Fitting a nanobody to a small cysteine-rich domain

The site on this TIL domain-containing protein from Bursaphelenchus mixes cysteines, prolines and other nonpolar residues with acidic side chains and lysines. A binder has to cover the greasy parts without stranding charges or backbone groups away from water. Every structure and outcome here is a computer prediction, untested by experiment.

The target sequence is: MQKVLALFVLALAVSTTLAAKKCPENSTFKECARACPVTCQDVVDGTTDKVCIEICVPDCECNDGFALHDGKCYQTAACAQYAKKQ

The starting nanobody is: QVQLVESGGGPVEAGGSLRLSCAASGRTSDRFLMAWFRQAPGKEREFLSVLAWDSGSASIADSVKGRFTMSRDPAKITVYLQMNGLKPEDTAVYYCAARSYGSGFGAIYPERYDDWGQGTQVTVSS

This is the structural model for those sequences.
Amino acid sequence: MQKVLALFVLALAVSTTLAAKKCPENSTFKECARACPVTCQDVVDGTTDKVCIEICVPDCECNDGFALHDGKCYQTAACAQYAKKQ
Amino acid sequence: QVQLVESGGGPVEAGGSLRLSCAASGRTSDRFLMAWFRQAPGKEREFLSVLAWDSGSASIADSVKGRFTMSRDPAKITVYLQMNGLKPEDTAVYYCAARSYGSGFGAIYPERYDDWGQGTQVTVSS
């Protein structure tokens, strides 16, 4: 049963062109993702509700409870260790 | 391999208009973003507009809304930046950029784009 790749790859290919295919860990592809993502610096600065630009685009977005730092999504509770200290 | 070729820049008098073009070649999918940025001497690159290719949806930065519009020609795989009411502060090198959907985060950040045109100079005289 040369199967392992046939089983799960075929199931994924049949369901959809999955949005999460290219997105980093702890993030999801969204057809309407924020153009200005919420970053760990924003969490530390208390500016997560900043107004940037009122558009969304097909892109990656960190999952709920995560914020972006250096191309990766980290838990917001951990953001202080990845952002500029203060 | 994606190639972006810009055209339409040059000198123009204040109040005038220009249309920039950016033709793309080498893409095999319609799931990509195309964007316009500009960079004035001594300043950071400024986001101007972005278009999601497969839907044709485009958005313009507030700083130029009402004066600049972005559009596309699907047959030529080309985007346009129509610039009206030009001011001396619009003087800059204008860049076309492209990237695949979901290849990163944030459509307004120039560092998220892998494919760039050579840039075209727009000079607005007073």

Numbering is sequential along each chain rather than by an antibody scheme, and residues belong to the nanobody unless marked as the target's. The starting design serves as the running best until a candidate improves on it.

The first candidate combines Y101D, F105I and Y109K in CDR3, the third binding loop. Y101 rests on target F29 and P58, Y109 on target P37, and F105 among target P24, S27, C60, E61, L68 and C73. The set is expected to hurt. No reliable binding arrangement emerges, perhaps because the aromatic rings supply needed packing.

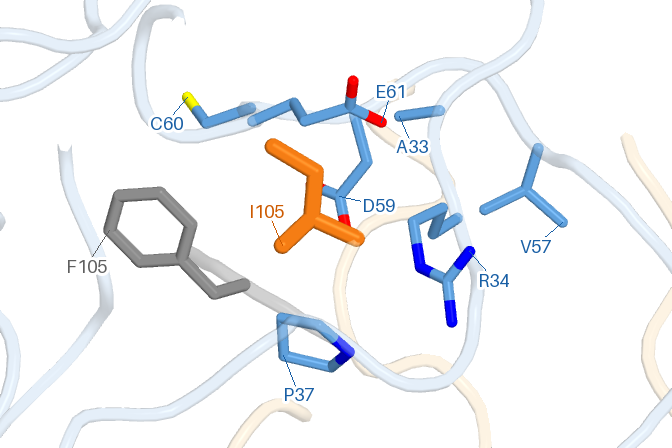
F105I is overlaid on the earlier pose near target D59, C60 and E61, with the old side chain gray, the new one orange and target residues blue. The close-ups each come from a single predicted structure, whose polar contacts are dashed; a bond that most other predictions lack is treated as absent in the text.

Next come S59F, G104M and R112I. S59 in CDR2 lies against target I55, while in CDR3 G104 grazes target D59 and C60, and R112 target L68. These substitutions are also expected to hurt. The nanobody's placement becomes uncertain, possibly through added bulk at 59 or 104.

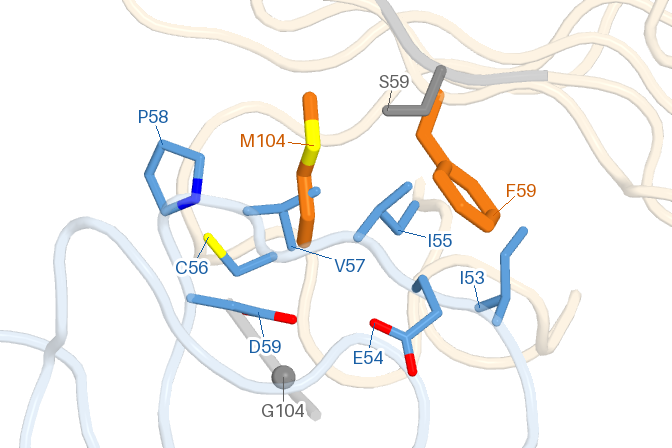
S59F and G104M are overlaid on the earlier pose beside target I53 through D59.

S103N, F105Y and Y109R alter a light touch on target D59, the ring beside target L68 and the contact with target P37. Little difference is expected. Y105 keeps most of its neighbours and hydrogen-bonds to target S27, N103 grazes target G71, and R109 finds no lasting partner. The pose shifts and R31 loses its salt bridge to target E31, so gains and losses may cancel. The starting design stays.

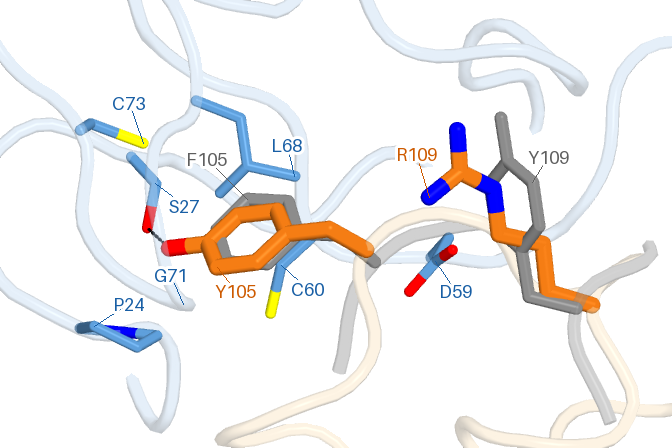
F105Y and Y109R are shown with target S27, L68, G71 and C73.

R31N, Y101R and Y109F replace the CDR1 arginine paired with target E31, the tyrosine on target F29 and P58, and the tyrosine on target P37. This candidate is expected to help and becomes the running best. R101 lies on target F29, while N31 brushes target K21 and F109 brushes target A35 and C36. The nanobody shifts, giving up packing on target I53 and I55 and a backbone hydrogen bond to target A35, but bringing L33 onto target F29 and V50 onto target V57 and P58. This new nonpolar seating may explain the gain.

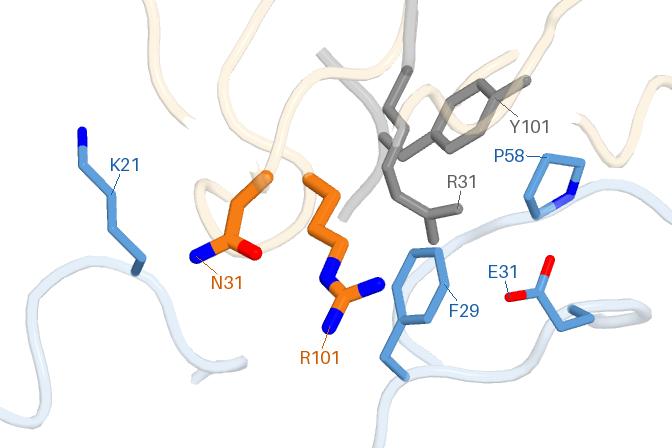
Y101R and R31N are shown with target K21, F29, E31 and P58.

On that background come F32M and S57V. F32 in CDR1 has no lasting contact, and S57 in CDR2 just reaches target E31 and P58. The pair is expected to help, and both are carried forward. M32 remains free of the target, while the new valine packs against target E31. D54 no longer sits near that glutamate, so added packing and reduced repulsion could both contribute.

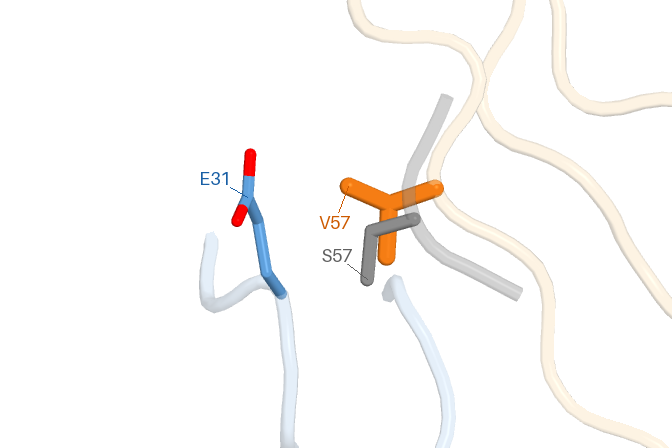
S57V is shown beside target E31.

G102V, G106F and I108L all fall in CDR3. The backbones of G102 and G106 hydrogen-bond to target K22 and D59 respectively, and I108 rests on target A35 and I53. The combination is expected to hurt badly, and it yields no dependable pose. Glycine permits close approaches and unusual backbone angles, which these bonds may require.

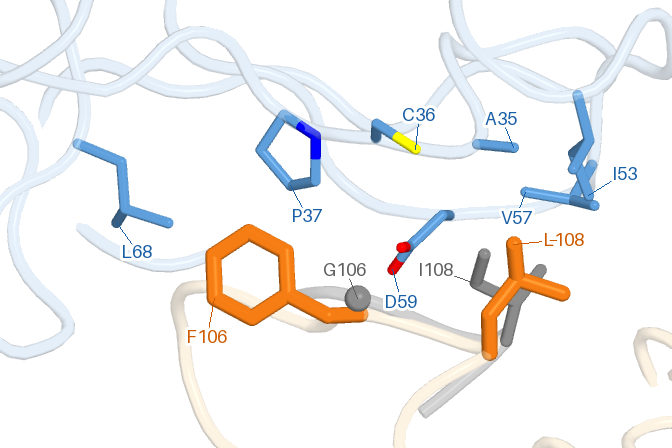
G106F and I108L are overlaid on the earlier pose near target A35, I53 and D59.

D54E, V57S and R101Y change an aspartate with no steady partner, the valine on target E31 and the arginine along target K22 and F29. They are expected neither to help nor to hurt, and are not kept. E54 grazes target K21, S57 hydrogen-bonds to target E31, and Y101 covers target K21, C23 and F29, apparently an even exchange.

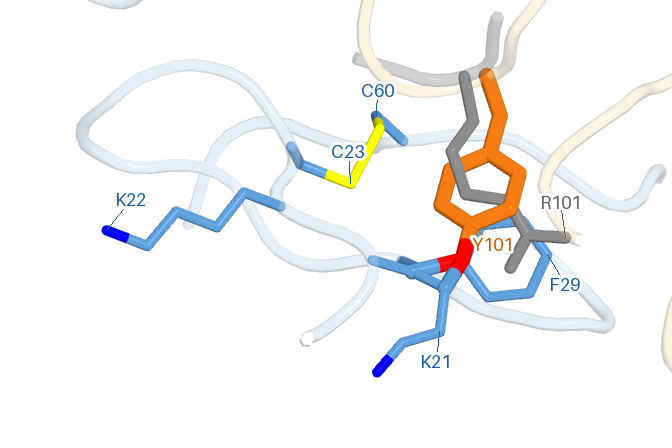
R101Y is shown with target K21, K22, C23 and F29.

Another candidate joins D54S, F105W and G106S. D54 is unengaged, F105 fills the pocket around target C60, L68 and C73, and G106 bonds to target D59. It is expected to hurt greatly. No convincing complex forms, and crowding from enlarging two adjacent residues is a plausible cause.

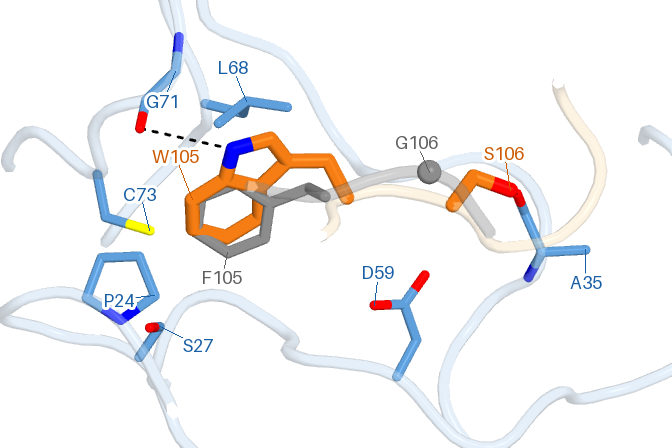
F105W and G106S are shown with target P24, D59, L68 and C73.

Within CDR2, A52P, D54G and S55G replace the alanine on target P58, the free aspartate and the serine hydrogen-bonded to target E31. Together they are expected to hurt severely, leaving the pose unresolved. A proline and two glycines may reshape the loop, and the serine hydroxyl is gone.

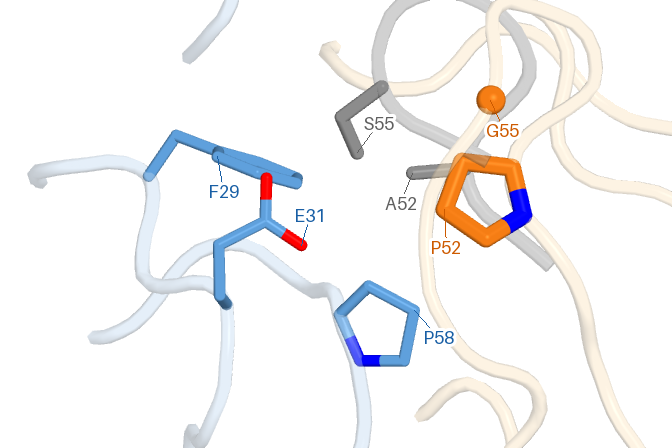
A52P and S55G are shown with target F29, E31 and P58.

D54F and I108A enlarge the free aspartate and shorten the isoleucine on target A35 and I53. The pair is expected to hurt a great deal. No firm placement results, perhaps because alanine cannot span that nonpolar patch, though the phenylalanine may share the blame.

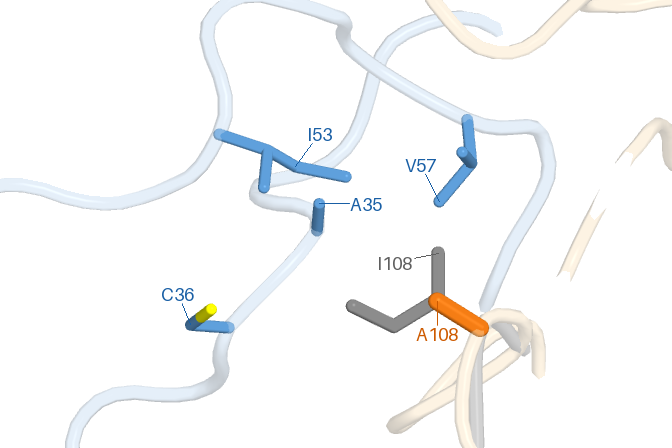
I108A is overlaid on the earlier pose near target A35, C36 and I53.

S59V, F105M and F109Y follow. S59 hydrogen-bonds to the backbone of target C56 and touches target V57, F105 occupies its pocket, and F109 skims target A35 through P37. This set is expected to hurt substantially. V59 packs against target I55 and V57, M105 keeps the pocket contacts except target S27, Y109 changes little, and the nanobody's V57 leaves target E31. The lost hydrogen bond and flat ring may matter more than the similar contacts suggest.

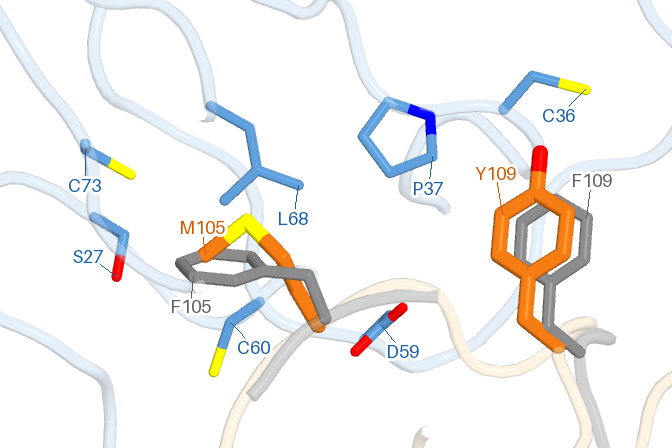
F105M and F109Y are shown with target S27, P37, C60 and L68.

A52V and I108W add bulk where alanine meets target P58 and isoleucine meets target A35 and I53. The additions are expected to hurt sharply. The nanobody finds no clear seat, suggesting that at least one position has little spare room.

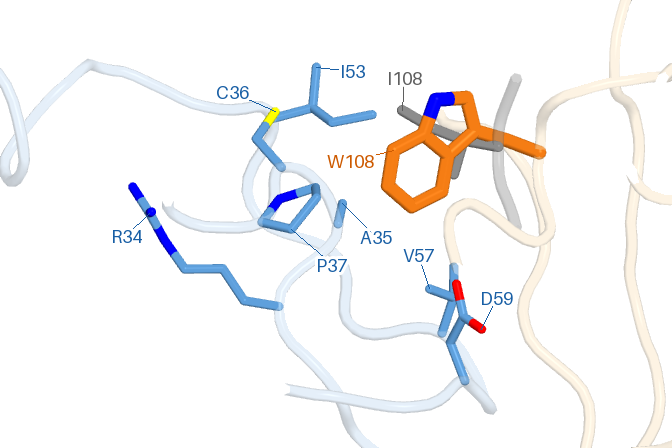
I108W is shown with target A35, C36, I53 and V57.

In L33F, D54E and R101K, the original leucine touches target F29, the aspartate has no steady contact, and the arginine lies along target K22 and F29. The candidate is expected to hurt badly and has no trustworthy pose. Since D54E is tolerated in an earlier combination, disturbed packing around target F29 seems the likelier cause.

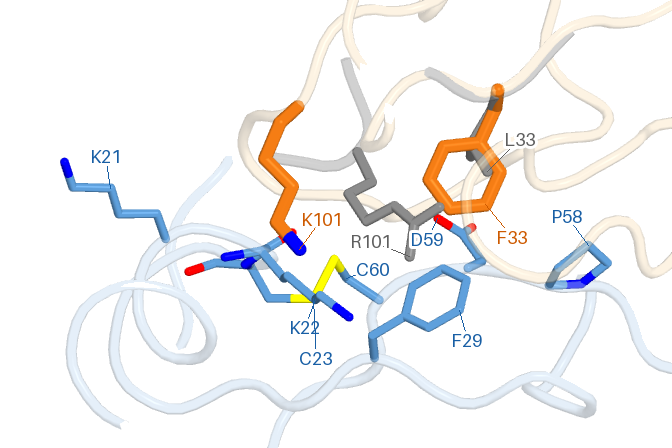
L33F and R101K are overlaid on the earlier pose near target K22, F29 and P58.

A52R, S59Y and A107Q replace small residues that contact target P58, target C56 and V57, and target D59, respectively. These are expected to hurt greatly as well. Placement is again uncertain, possibly because larger side chains hold the nanobody away from this stretch.

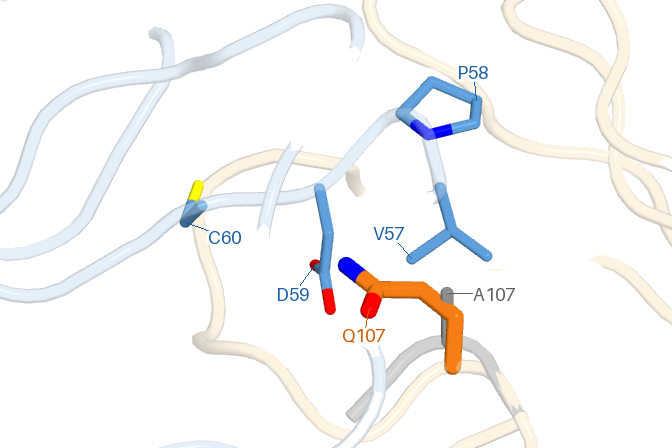
A107Q is overlaid on the earlier pose beside target V57 through C60.

S55T, S100D and R112Q change the serine bonded to target E31 and two CDR3 residues without lasting contacts. The trio is expected to help and enters the running best. T55 only brushes target E31, and D100 and Q112 stay unengaged. Elsewhere, R101 gains packing on target C60, and D62 is no longer near the like-charged target E54. The benefit may be indirect, as the substituted residues' own contacts do not explain it.

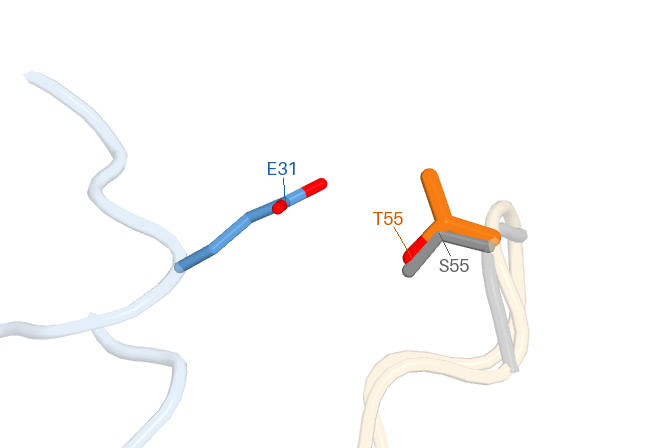
S55T is shown beside target E31.

N31Y, V50Y and F105T affect a hydrogen bond to the backbone of target K22, packing on target V57 and P58, and the ring in the pocket. They are expected to hurt severely, with no settled pose. Threonine probably underfills the pocket, while tyrosine may crowd position 50.

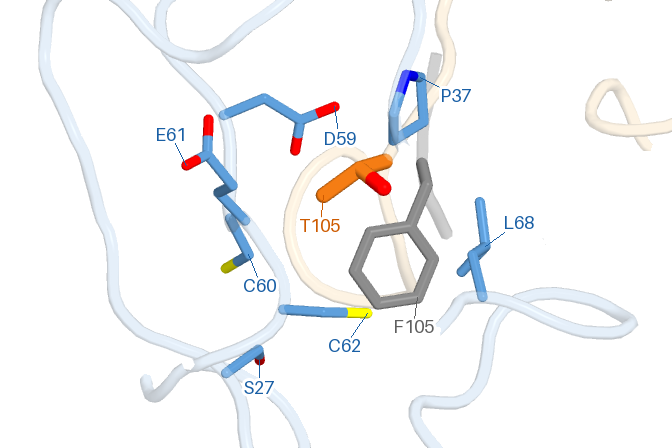
F105T is shown with target S27, C60, E61 and L68.

L33I and G106Y replace the leucine skimming target F29, P58 and D59 and the glycine bonded to target D59. This pairing is expected to hurt a great deal. I33 keeps the same light contacts, and Y106 retains the backbone bond while reaching target P37 and L68. Framework F47 gains target I55, but R101 loses target C60. The contacts hardly explain so large a drop, which may reflect loop strain.

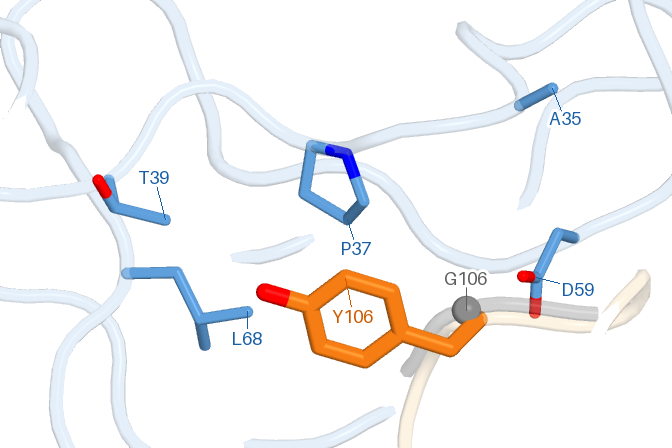
G106Y is shown with target P37, D59 and L68.

N31Q and R101S lengthen the asparagine bonded to the backbone of target K22 and shorten the arginine on target K22, F29 and C60. The result is expected to hurt. Q31 merely grazes target K21, and S101 touches target K21 and F29. The lost hydrogen bond and reach seem to outweigh both relief from repulsion near target K22 and a new salt bridge from D54 to target K21.

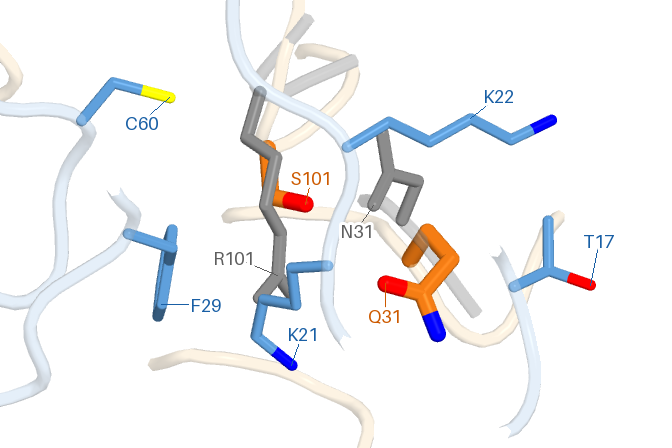
R101S and N31Q are shown with target K21, K22, F29 and C60.

The best design overall carries R31N, F32M, S55T, S57V, S100D, Y101R, Y109F and R112Q. It is predicted to be far better than the start, with moderate confidence in its interface.

Its sequence is: QVQLVESGGGPVEAGGSLRLSCAASGRTSDNMLMAWFRQAPGKEREFLSVLAWDTGVASIADSVKGRFTMSRDPAKITVYLQMNGLKPEDTAVYYCAARDRGSGFGAIFPEQYDDWGQGTQVTVSS

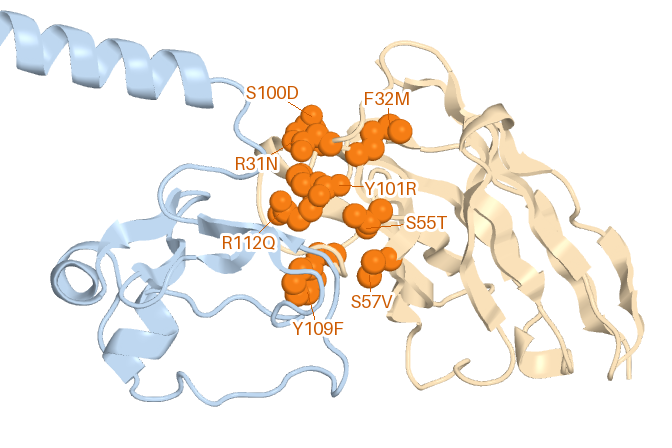
The final complex shows the target in pale blue and the nanobody in pale orange, with side chains that differ from the start as orange spheres.

Because substitutions always come in groups, preferences at single positions are inferences. The predictions favor an interface centred on CDR3, with phenylalanine, or perhaps tyrosine, at 105 in the pocket around target C60, L68 and C73. Target D59 takes a salt bridge from R99 and backbone hydrogen bonds from G106 and A107, while N31 and G102 bond to the backbone of target K22. Arginine or tyrosine at 101 covers target F29, isoleucine at 108 fits target A35 and I53, and F109 meets target C36. In CDR2, compact V50, A52 and S59 suit target C56 through P58, and valine at 57 lies against target E31.

The predictions disfavor combinations that replace the CDR3 glycines or I108, enlarge positions 50, 52, 59 or 107, alter L33, or put tryptophan or a nonaromatic residue at 105. They point to a snug aromatic anchor flanked by residues small enough to let the backbone reach the target.